# Antibody variants against a MIP18 family-like domain-containing protein

The target was a MIP18 family-like domain-containing protein, with this sequence: MAEEIQLIDALKQVIDPELMVNIVDLGLVYDIAQEEEGVVQVQMTLTSPACPAGPQIISQAKMALEGVEDVNEAKIELVMSPPWSPERMTDDARDQLGIF

The starting antibody Fv, numbered sequentially along each chain, was: VH: DVQLQESGPSLVKPSQTLSLTCSVTGDSSTFLFWSWIRKFPGNRLEYMGFVSIIGTTFYNPSLKSRISITRDTSKNQYYLDLNSVTTEDTATYYCANGGFDYWGQGTLVTVSA VL: DIVLTQSPATLSVTPGNSVSLSCRASQSVDEFLHWYQQKSHESPRLLIKYVSQSASGIPSRFSGSGSGTDFTLSINSVETEDFGMYFCQQNDYDSLTFGGGTKLEIK

Predicted complex (target, then binder):
């Protein structure tokens, strides 16, 4: 099984191309679970449900996780509950976007 | 109680530039993108593009050579410029937030000689 | 571009009955499929996002289902305020397109 910090660090490589902030700091990652056979399950959301960048972000998250040692497959589940809001962002992300 | 309102000319001549303004009032602090969408006669909808809170843009490839979406965040206004219009650009133009859960009322623009 | 084909083009229904509206994609759009309502002289209204998730404030009689290329909007017990146009929409990063619409009208 991979270390959780390795999975988080991999997901931090995924940048929202429209906001230029990584998806972990945007608060998009809701849950990470590891299954047998090197399968990683991630529950995540998007900042705007109809945002054109969604498919790219999901694809990049899957690729980033599958690049981690001991990860054979990553499965990304989009969840919309609870709804994403700016309060989920880290302080660094808020500063980068100029919002409180 | 966020409101978006389109404004601009209702009549534009062929070959000219169509320029519209989206004015946003109320608490839009959660908006990260502003989009333009148009509806042609016959009820066909076309997504035109967006501008983000940091100024990045996305344009529909079919319009990419003619479209510009810009912003003035101090006025909370978002602008559409469509160059070299033809009668095929006659449509109702809408602005919306990126999630499409807030829309302006729409403005009909007719392109006619 | 991904083409979304909606059927039927027009659907006549007596209030109180249930209906299903179809949207078919020319290639898989995974779960990036959304539904809008547009009544006469109004702006579009987001109903369903990501196939099956209701937008804020949408009555429970609206529901969505499907996957890949075949999607359905269901309206259980149609009310008189439900008449109007219904559009599906997909959002691939390189493309964001709407279907041609289904007009829901009183029988």
């Amino acid at each position: 099984m991979a270390e959780e910090i390795q999975l988080i660090d991999a997901l931090k490589q995924v940048i929202d191309p429209e906001l230029m902030v990584n998806i972990v700091d945007l608060g998009l990652v809701y849950d990470i679970a590891q299954e047998e056979e090197g399968v990683v399950q991630v529950q995540m959301t998007l900042t705007s449900p109809a945002c054109p960048a969604g498919p790219q972000i999901i694809s990049q998250a899957k690729m980033a996780l599958e690049g981690v040692e001991d990860v054979n497959e990553a499965k990304i589940e989009l969840v919309m509950s609870p709804p994403w809001s700016p309060e989920r962002m880290t302080d660094d992300a808020r500063d980068q976007l100029g919002i409180f | 109680d966020v409101q978006l309102q389109e404004s601009g000319p209702s009549l534009v001549k062929p070959s000219q530039t169509l320029s519209l303004t989206c004015s946003v009032t109320g608490d839009s602090s959660t908006f990260l993108f502003w989009s333009w969408i148009r509806k042609f006669p016959g009820n066909r909808l076309e997504y035109m593009g967006f501008v983000s809170i940091i100024g990045t843009t996305f344009y529909n490839p079919s319009l990419k050579s003619r479209i510009s979406i810009t912003r003035d965040t101090s006025k909370n206004q978002y602008y559409l410029d469509l160059n070299s219009v033809t009668t095929e650009d006659t449509a109702t133009y809408y602005c919306a937030n990126g999630g499409f859960d807030y829309w302006g009322q729409g403005t009909l623009v007719t392109v006619s000689a | 571009d991904i083409v979304l084909t909606q059927s039927p083009a027009t659907l006549s229904v007596t209030p109180g009955n249930s209906v299903s509206l179809s949207c078919r994609a020319s290639q898989s759009v995974d779960e990036f499929l959304h539904w809008y309502q547009q009544k006469s002289h109004e702006s579009p209204r987001l109903l369903i996002k990501y196939v099956s998730q209701s937008a804020s404030g949408i009555p429970s009689r609206f529901s969505g289902s499907g996957s890949g290329t075949d999607f359905t909007l269901s309206i259980n017990s149609v009310e008189t305020e439900d008449f109007g146009m219904y559009f599906c929409q997909q959002n691939d990063y390189d493309s964001l397109t709407f279907g041609g619409g289904t007009k829901l009208e009183i029988k």

All structures and binding outcomes described here came from computational prediction, and none was measured.

## 1. Heavy-chain Leu32Met/Thr56Ser

We began with heavy-chain Leu32Met/Thr56Ser. Leu32 rested against the target's Leu19, Thr47 and Trp84, while Thr56 hydrogen-bonded to the backbone of target Glu18.

Predicted affinity decreased relative to the starting design. Serine kept the hydrogen bond, and methionine traded target Thr47 for Ile99. Perhaps the flexible methionine fitted less snugly than branched leucine, although either replacement could have been responsible.

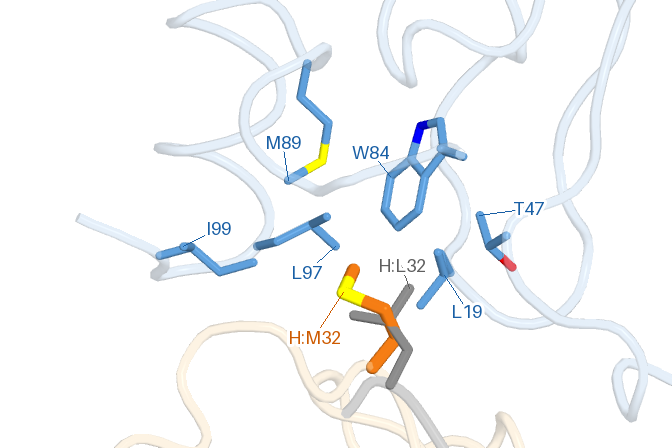
Heavy-chain Leu32Met is shown near target Leu19, Thr47, Trp84 and Ile99, with the old side chain gray, the new one orange and target residues blue. Here and below, any dashes link polar atoms that lie close in one sampled model; only those that persist from model to model count as bonds in the text.

## 2. Heavy-chain Leu32Phe

Next came heavy-chain Leu32Phe alone, putting an aromatic ring where leucine had met target Leu19, Thr47 and Trp84.

This variant was predicted to bind more weakly. The ring lost Thr47 but reached target Pro86, Met89 and Ile99. Touching more residues brought no benefit, which suggested that shape mattered more here than hydrophobic area.

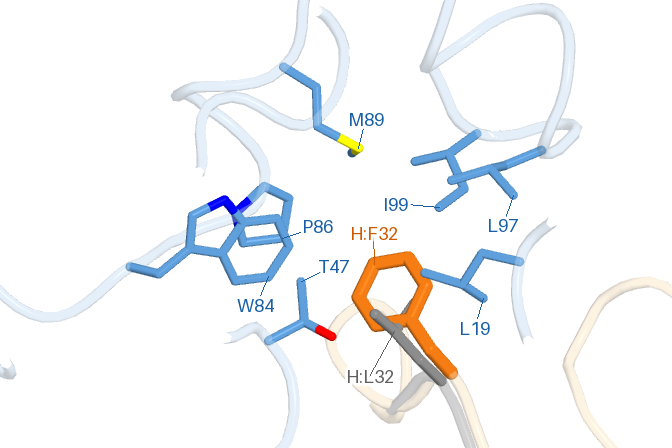
Heavy-chain Leu32Phe is shown with target Leu19, Thr47, Trp84, Pro86, Met89 and Ile99.

## 3. Heavy-chain Phe50Tyr/Ile53Trp

Heavy-chain Phe50Tyr/Ile53Trp enlarged two CDR-H2 residues. Phe50 lay against target Glu18 and Pro52, and Ile53 against target Leu97.

The pair was expected to hurt badly, and the antibody could no longer be placed reliably. The added hydroxyl or the bulky indole may have crowded the interface.

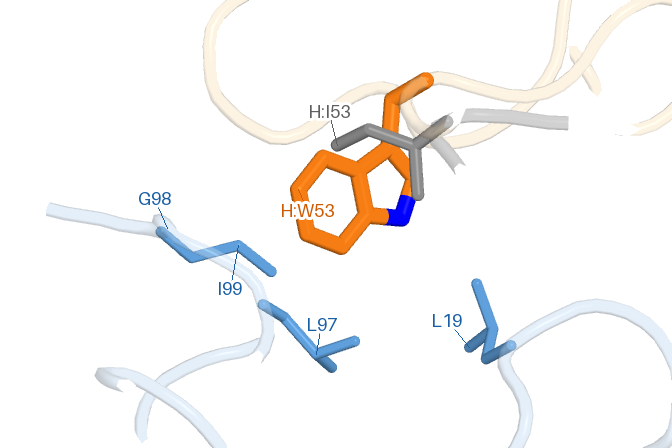
Heavy-chain Ile53Trp is shown beside target Leu19, Leu97 and Ile99.

## 4. Heavy-chain Leu32Ser/Ile54His

Heavy-chain Leu32Ser/Ile54His made two greasy side chains polar. Both originally touched target Leu19, with Leu32 also meeting Thr47 and Trp84, and Ile54 meeting Met20 and Leu97.

Predicted affinity decreased sharply, and no dependable binding mode emerged. Together, the replacements probably stripped too much nonpolar cover from this hydrophobic patch.

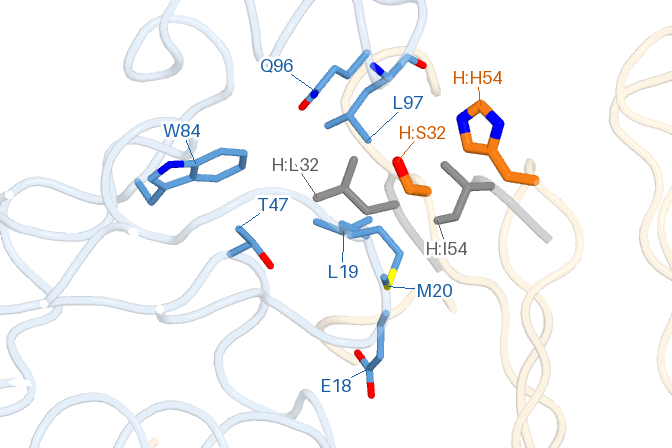
Heavy-chain Leu32Ser/Ile54His is overlaid on the earlier pose near target Leu19, Met20, Trp84 and Leu97.

## 5. Heavy-chain Phe33Arg

With heavy-chain Phe33Arg, a positive charge replaced a ring nestled among target Glu18, Leu19, Ser48 and Cys51.

The variant was predicted to bind far more weakly, with its position on the target uncertain. Arginine can pair with glutamate, but any attraction to Glu18 apparently could not repay losing the ring and burying a charge.

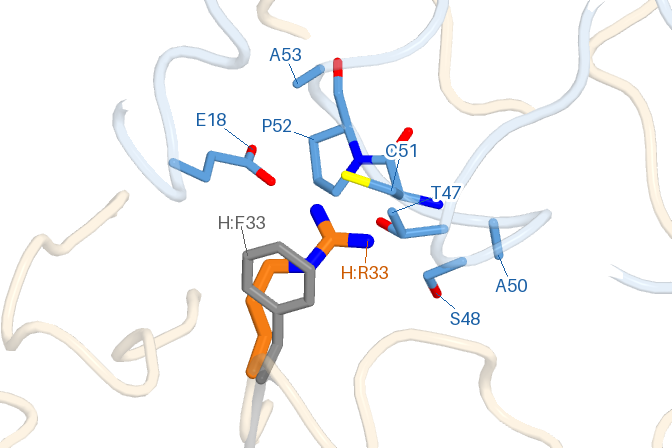
Heavy-chain Phe33Arg is overlaid on the earlier pose near target Glu18, Ser48 and Cys51.

## 6. Heavy-chain Phe33Tyr/light-chain Asp92Trp

This variant combined heavy-chain Phe33Tyr/light-chain Asp92Trp. Phe33 contacted target Glu18, Leu19, Ser48 and Cys51, whereas Asp92 only grazed target Pro52 and Pro55.

Predicted affinity increased, and this became the current lead. Tyr33 kept the same neighbors, while Trp92 settled against Pro55. Aromatic rings pack well on proline, a plausible source of the gain, though the two replacements were not separated here.

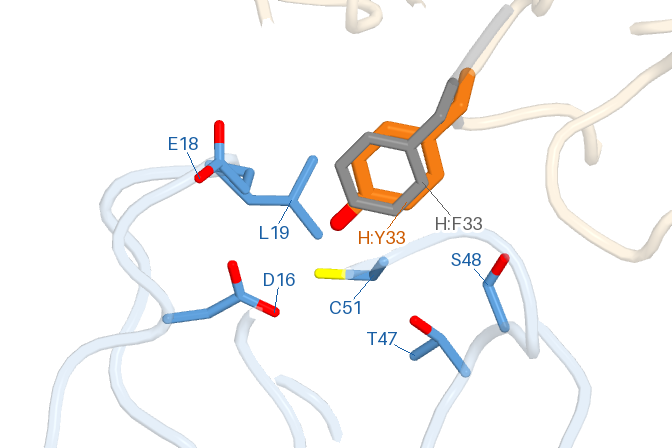
Heavy-chain Phe33Tyr is shown among target Glu18, Leu19, Ser48 and Cys51.

## 7. Heavy-chain Phe50Lys/Ile54Val

Back in CDR-H2 came heavy-chain Phe50Lys/Ile54Val. In the current lead, Phe50 touched target Glu18 and Pro52, and Ile54 touched target Leu19 and Met20.

These replacements were expected to hurt severely, leaving no trustworthy complex to inspect. Lysine offered no flat face for Pro52 and valine had less reach, so lost packing was a likely cause.

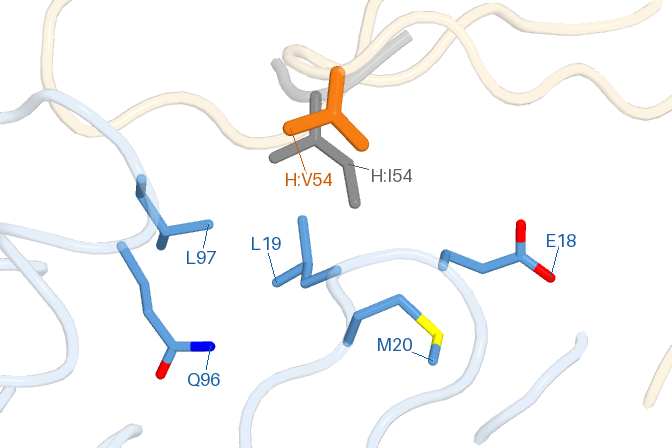
Heavy-chain Ile54Val is overlaid on the earlier pose near target Leu19, Met20 and Leu97.

## 8. Heavy-chain Tyr33Arg/Ile54Val

Heavy-chain Tyr33Arg/Ile54Val changed the ring beside target Glu18, Leu19, Ser48 and Cys51, and shortened the side chain on target Leu19 and Met20.

Predicted affinity decreased steeply, and the pose was unresolved. Arginine at this position had already been damaging alone, so it might explain the result without any contribution from valine.

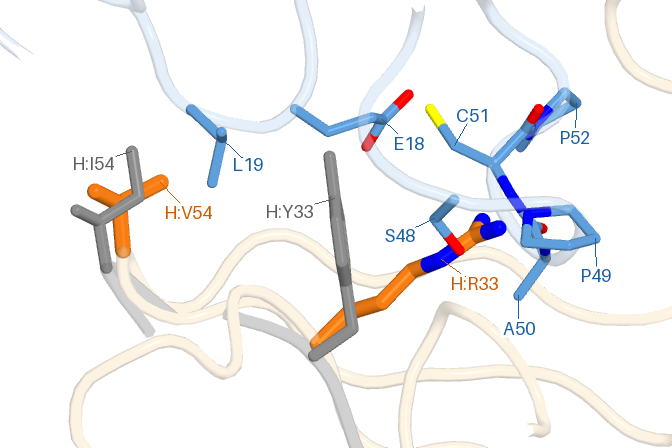
Heavy-chain Tyr33Arg/Ile54Val is overlaid on the earlier pose near target Glu18, Leu19, Ser48 and Cys51.

## 9. Heavy-chain Phe100Met/light-chain Gln53Phe

We then came to heavy-chain Phe100Met/light-chain Gln53Phe. Phe100 sat against target Ala50, and Gln53 against target Met80.

The combination was predicted to bind more tightly and took over as the current lead. Met100 reached both Pro49 and Ala50, while Phe53 stayed on Met80. Heavy-chain Tyr47 also gained contact with Ala50, and light-chain His34 hydrogen-bonded to the Pro49 backbone. A pliable methionine may have let this target loop settle in, and phenylalanine may have suited the nonpolar Met80 better than an amide did. Either or both could have mattered.

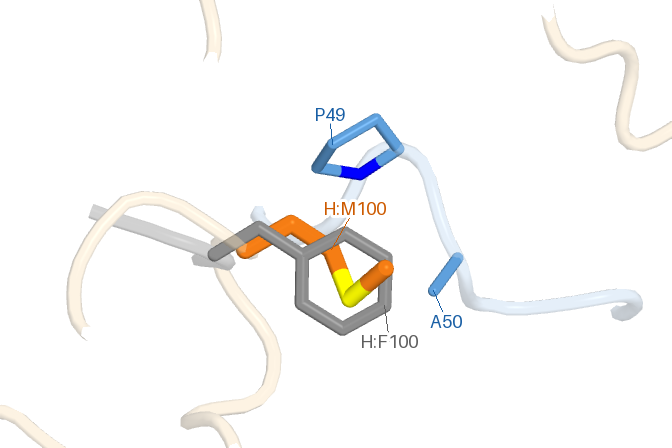
Heavy-chain Phe100Met is shown next to target Pro49 and Ala50.

## 10. Heavy-chain Gly98Phe

Heavy-chain Gly98Phe added a ring to CDR-H3, where the glycine backbone hydrogen-bonded to target Ser48.

This was expected to hurt greatly, and no convincing docked arrangement remained. With the two backbones so close, there was probably too little room for a bulky ring.

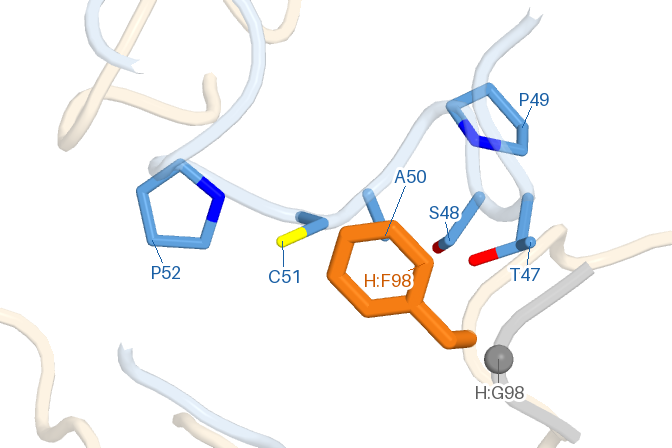
Heavy-chain Gly98Phe is overlaid on the earlier pose near target Thr47 through Pro52.

## 11. Heavy-chain Gly98Asp

Heavy-chain Gly98Asp placed a short acidic side chain on that same partner of target Ser48.

The replacement was expected to help, and the variant became the current lead. The backbone hydrogen bond survived. Heavy-chain Tyr33 gave up contact with target Glu18 and Leu19 and formed hydrogen bonds to Ser48 and the Cys51 backbone, while light-chain His34 lost its bond to target Pro49. Aspartate gained no partner of its own, so it may have acted indirectly, by adjusting how the loops met.

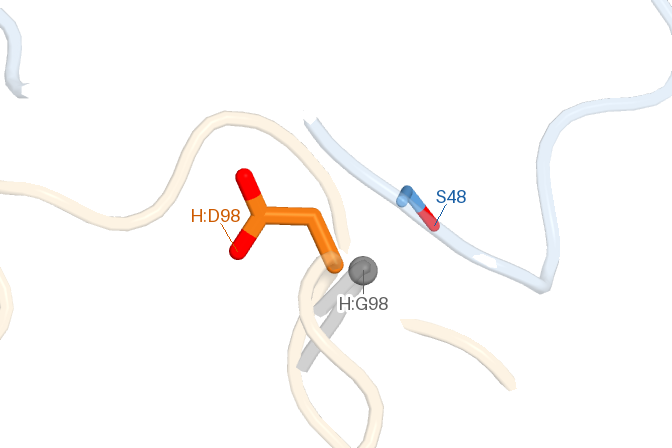
Heavy-chain Gly98Asp is shown beside target Ser48.

## 12. Heavy-chain Phe58Tyr/light-chain Tyr93Thr

The next pair was heavy-chain Phe58Tyr/light-chain Tyr93Thr. Phe58 leaned on target Pro52, and Tyr93 on target Pro55 and Gln56.

Predicted affinity was essentially unchanged, so the current lead stayed. Tyr58 retained Pro52, which Thr93 merely brushed. Light-chain Phe32 picked up target Ile58 and light-chain Leu96 picked up Pro52, possibly offsetting the loss of the Tyr93 ring.

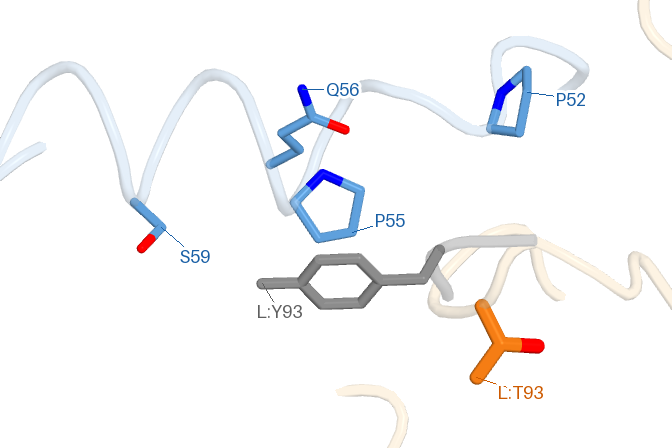
Light-chain Tyr93Thr is shown near target Pro52, Pro55 and Gln56.

## 13. Light-chain Asn91Lys

Light-chain Asn91Lys replaced an amide that lay against target Pro49 and hydrogen-bonded to the backbone of Pro49 and Cys51.

Here the antibody was predicted to bind much more weakly. Lysine made neither bond and only skimmed the loop. Heavy-chain Met100 and light-chain Gln89 also lost their hold on target Pro49, and light-chain Leu96 lost Ala50. The long, charged side chain seemed to disrupt a network that compact asparagine had supported.

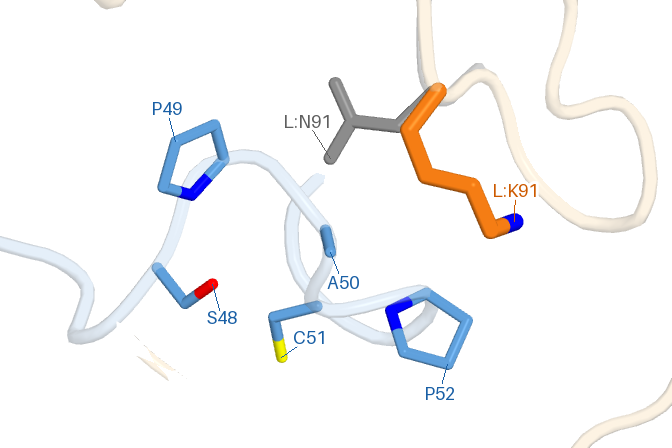
Light-chain Asn91Lys is shown against target Ser48 through Pro52.

## 14. Heavy-chain Tyr33Phe

Heavy-chain Tyr33Phe restored the original residue, removing a hydroxyl that now hydrogen-bonded to target Ser48 and the Cys51 backbone.

The variant was predicted to bind about as tightly as the current lead, which was retained. Phenylalanine lost both bonds but fitted against Ser48, Ala50 and Cys51. The ring therefore appeared to be the essential feature, with the hydroxyl perhaps only repaying the cost of shedding water.

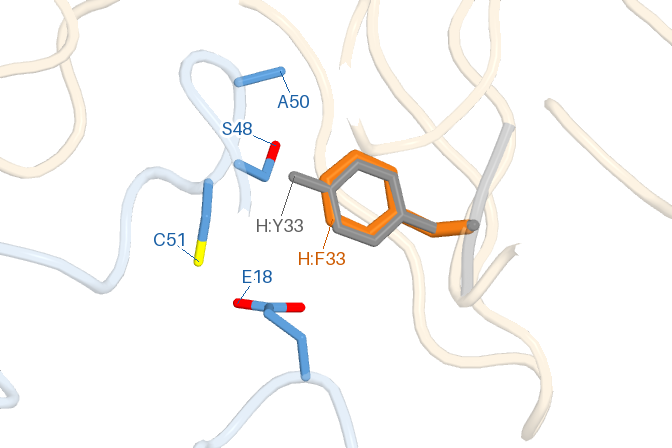
Heavy-chain Tyr33Phe is shown with target Ser48, Ala50 and Cys51.

## 15. Heavy-chain Leu32Trp/light-chain Tyr93Gln

In heavy-chain Leu32Trp/light-chain Tyr93Gln, the outgoing leucine had touched target Leu19 and Trp84, and the outgoing tyrosine target Pro55 and Gln56.

Predicted affinity decreased. Trp32 extended to target Leu26 and Met89, while Gln93 made only glancing contact with Pro52 and Pro55. The earlier cost of phenylalanine at heavy-chain position 32 pointed toward a poorly fitting tryptophan, though glutamine could have contributed.

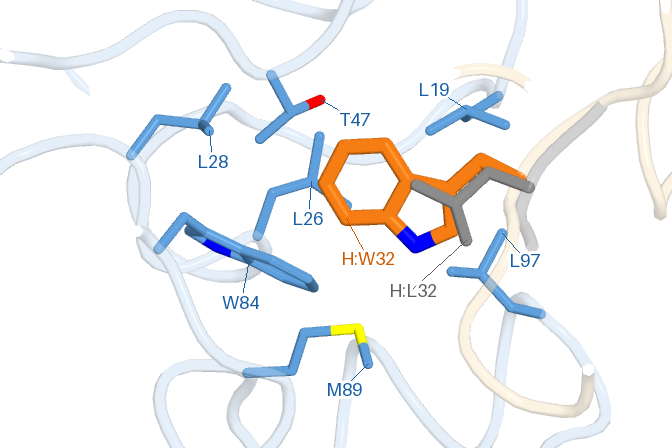
Heavy-chain Leu32Trp is shown among target Leu19, Leu26, Trp84 and Met89.

## 16. Light-chain Phe32Leu/Tyr50Asn

Light-chain Phe32Leu/Tyr50Asn exchanged two rings for smaller side chains. Phe32 covered target Leu46, Gly54 and Pro55. Tyr50 covered target Leu46, Leu78 and Met80 and hydrogen-bonded to the Ser48 backbone.

The pair was expected to hurt substantially. Leu32 touched Leu46 and Leu78 but left Gly54 and Pro55, while Asn50 kept only Met80 and lost the hydrogen bond. The smaller residues probably could not span this broad, nonpolar surface.

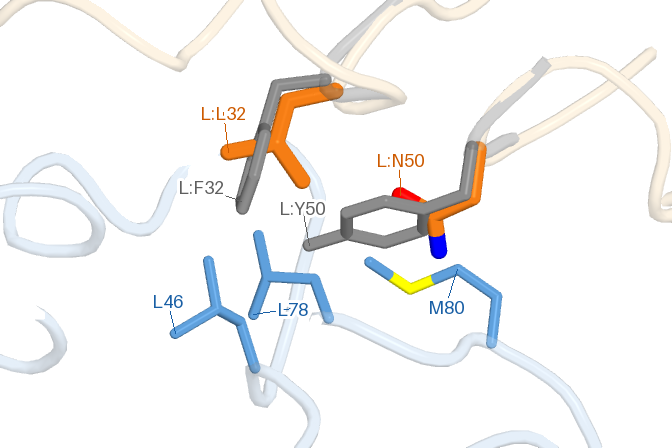
Light-chain Phe32Leu/Tyr50Asn is shown near target Leu46, Leu78 and Met80, with the earlier antibody overlaid on the new pose.

## The best design and what the predictions favored

Variant 11 was the best overall, carrying heavy-chain Phe33Tyr/Gly98Asp/Phe100Met and light-chain Gln53Phe/Asp92Trp. It had a confidently modelled interface and was predicted to bind far more tightly than the starting design.

Its sequence was: VH: DVQLQESGPSLVKPSQTLSLTCSVTGDSSTFLYWSWIRKFPGNRLEYMGFVSIIGTTFYNPSLKSRISITRDTSKNQYYLDLNSVTTEDTATYYCANDGMDYWGQGTLVTVSA VL: DIVLTQSPATLSVTPGNSVSLSCRASQSVDEFLHWYQQKSHESPRLLIKYVSFSASGIPSRFSGSGSGTDFTLSINSVETEDFGMYFCQQNWYDSLTFGGGTKLEIK

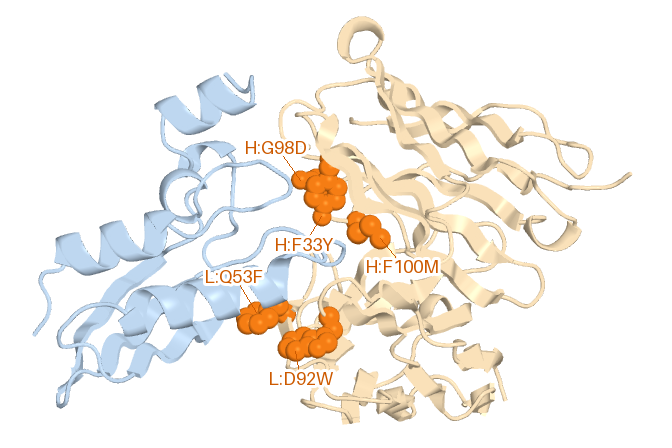
The whole complex is shown with the target pale blue, the antibody pale orange and side chains that differ from the start as orange spheres.

The predictions favored a close fit around the target's Ser48 to Pro52 loop. That meant an aromatic ring at heavy-chain position 33, aspartate over glycine or phenylalanine at heavy-chain 98, and hydrogen bonds from light-chain Asn91 to the target backbone. Heavy-chain Met100 also fitted here, though it was tested only alongside light-chain Phe53.

On one flank, they favored aliphatic heavy-chain residues, with Leu32 against target Leu19 and Trp84, and Ile53 and Ile54 around Leu97. Nearby, heavy-chain Phe50 covered target Glu18 and Pro52, while Ser52 and Thr56 bonded to the Glu18 backbone. On the other flank, they favored light-chain aromatics, with Phe32, Tyr50, Phe53 and Trp92 spread over target Leu46, Pro55, Leu78 and Met80. Much of the evidence for both flanks came from paired replacements.

The predictions argued against long, positively charged side chains beside the central loop, added bulk at heavy-chain 32 or 98, and shrinking light-chain Phe32 and Tyr50 together.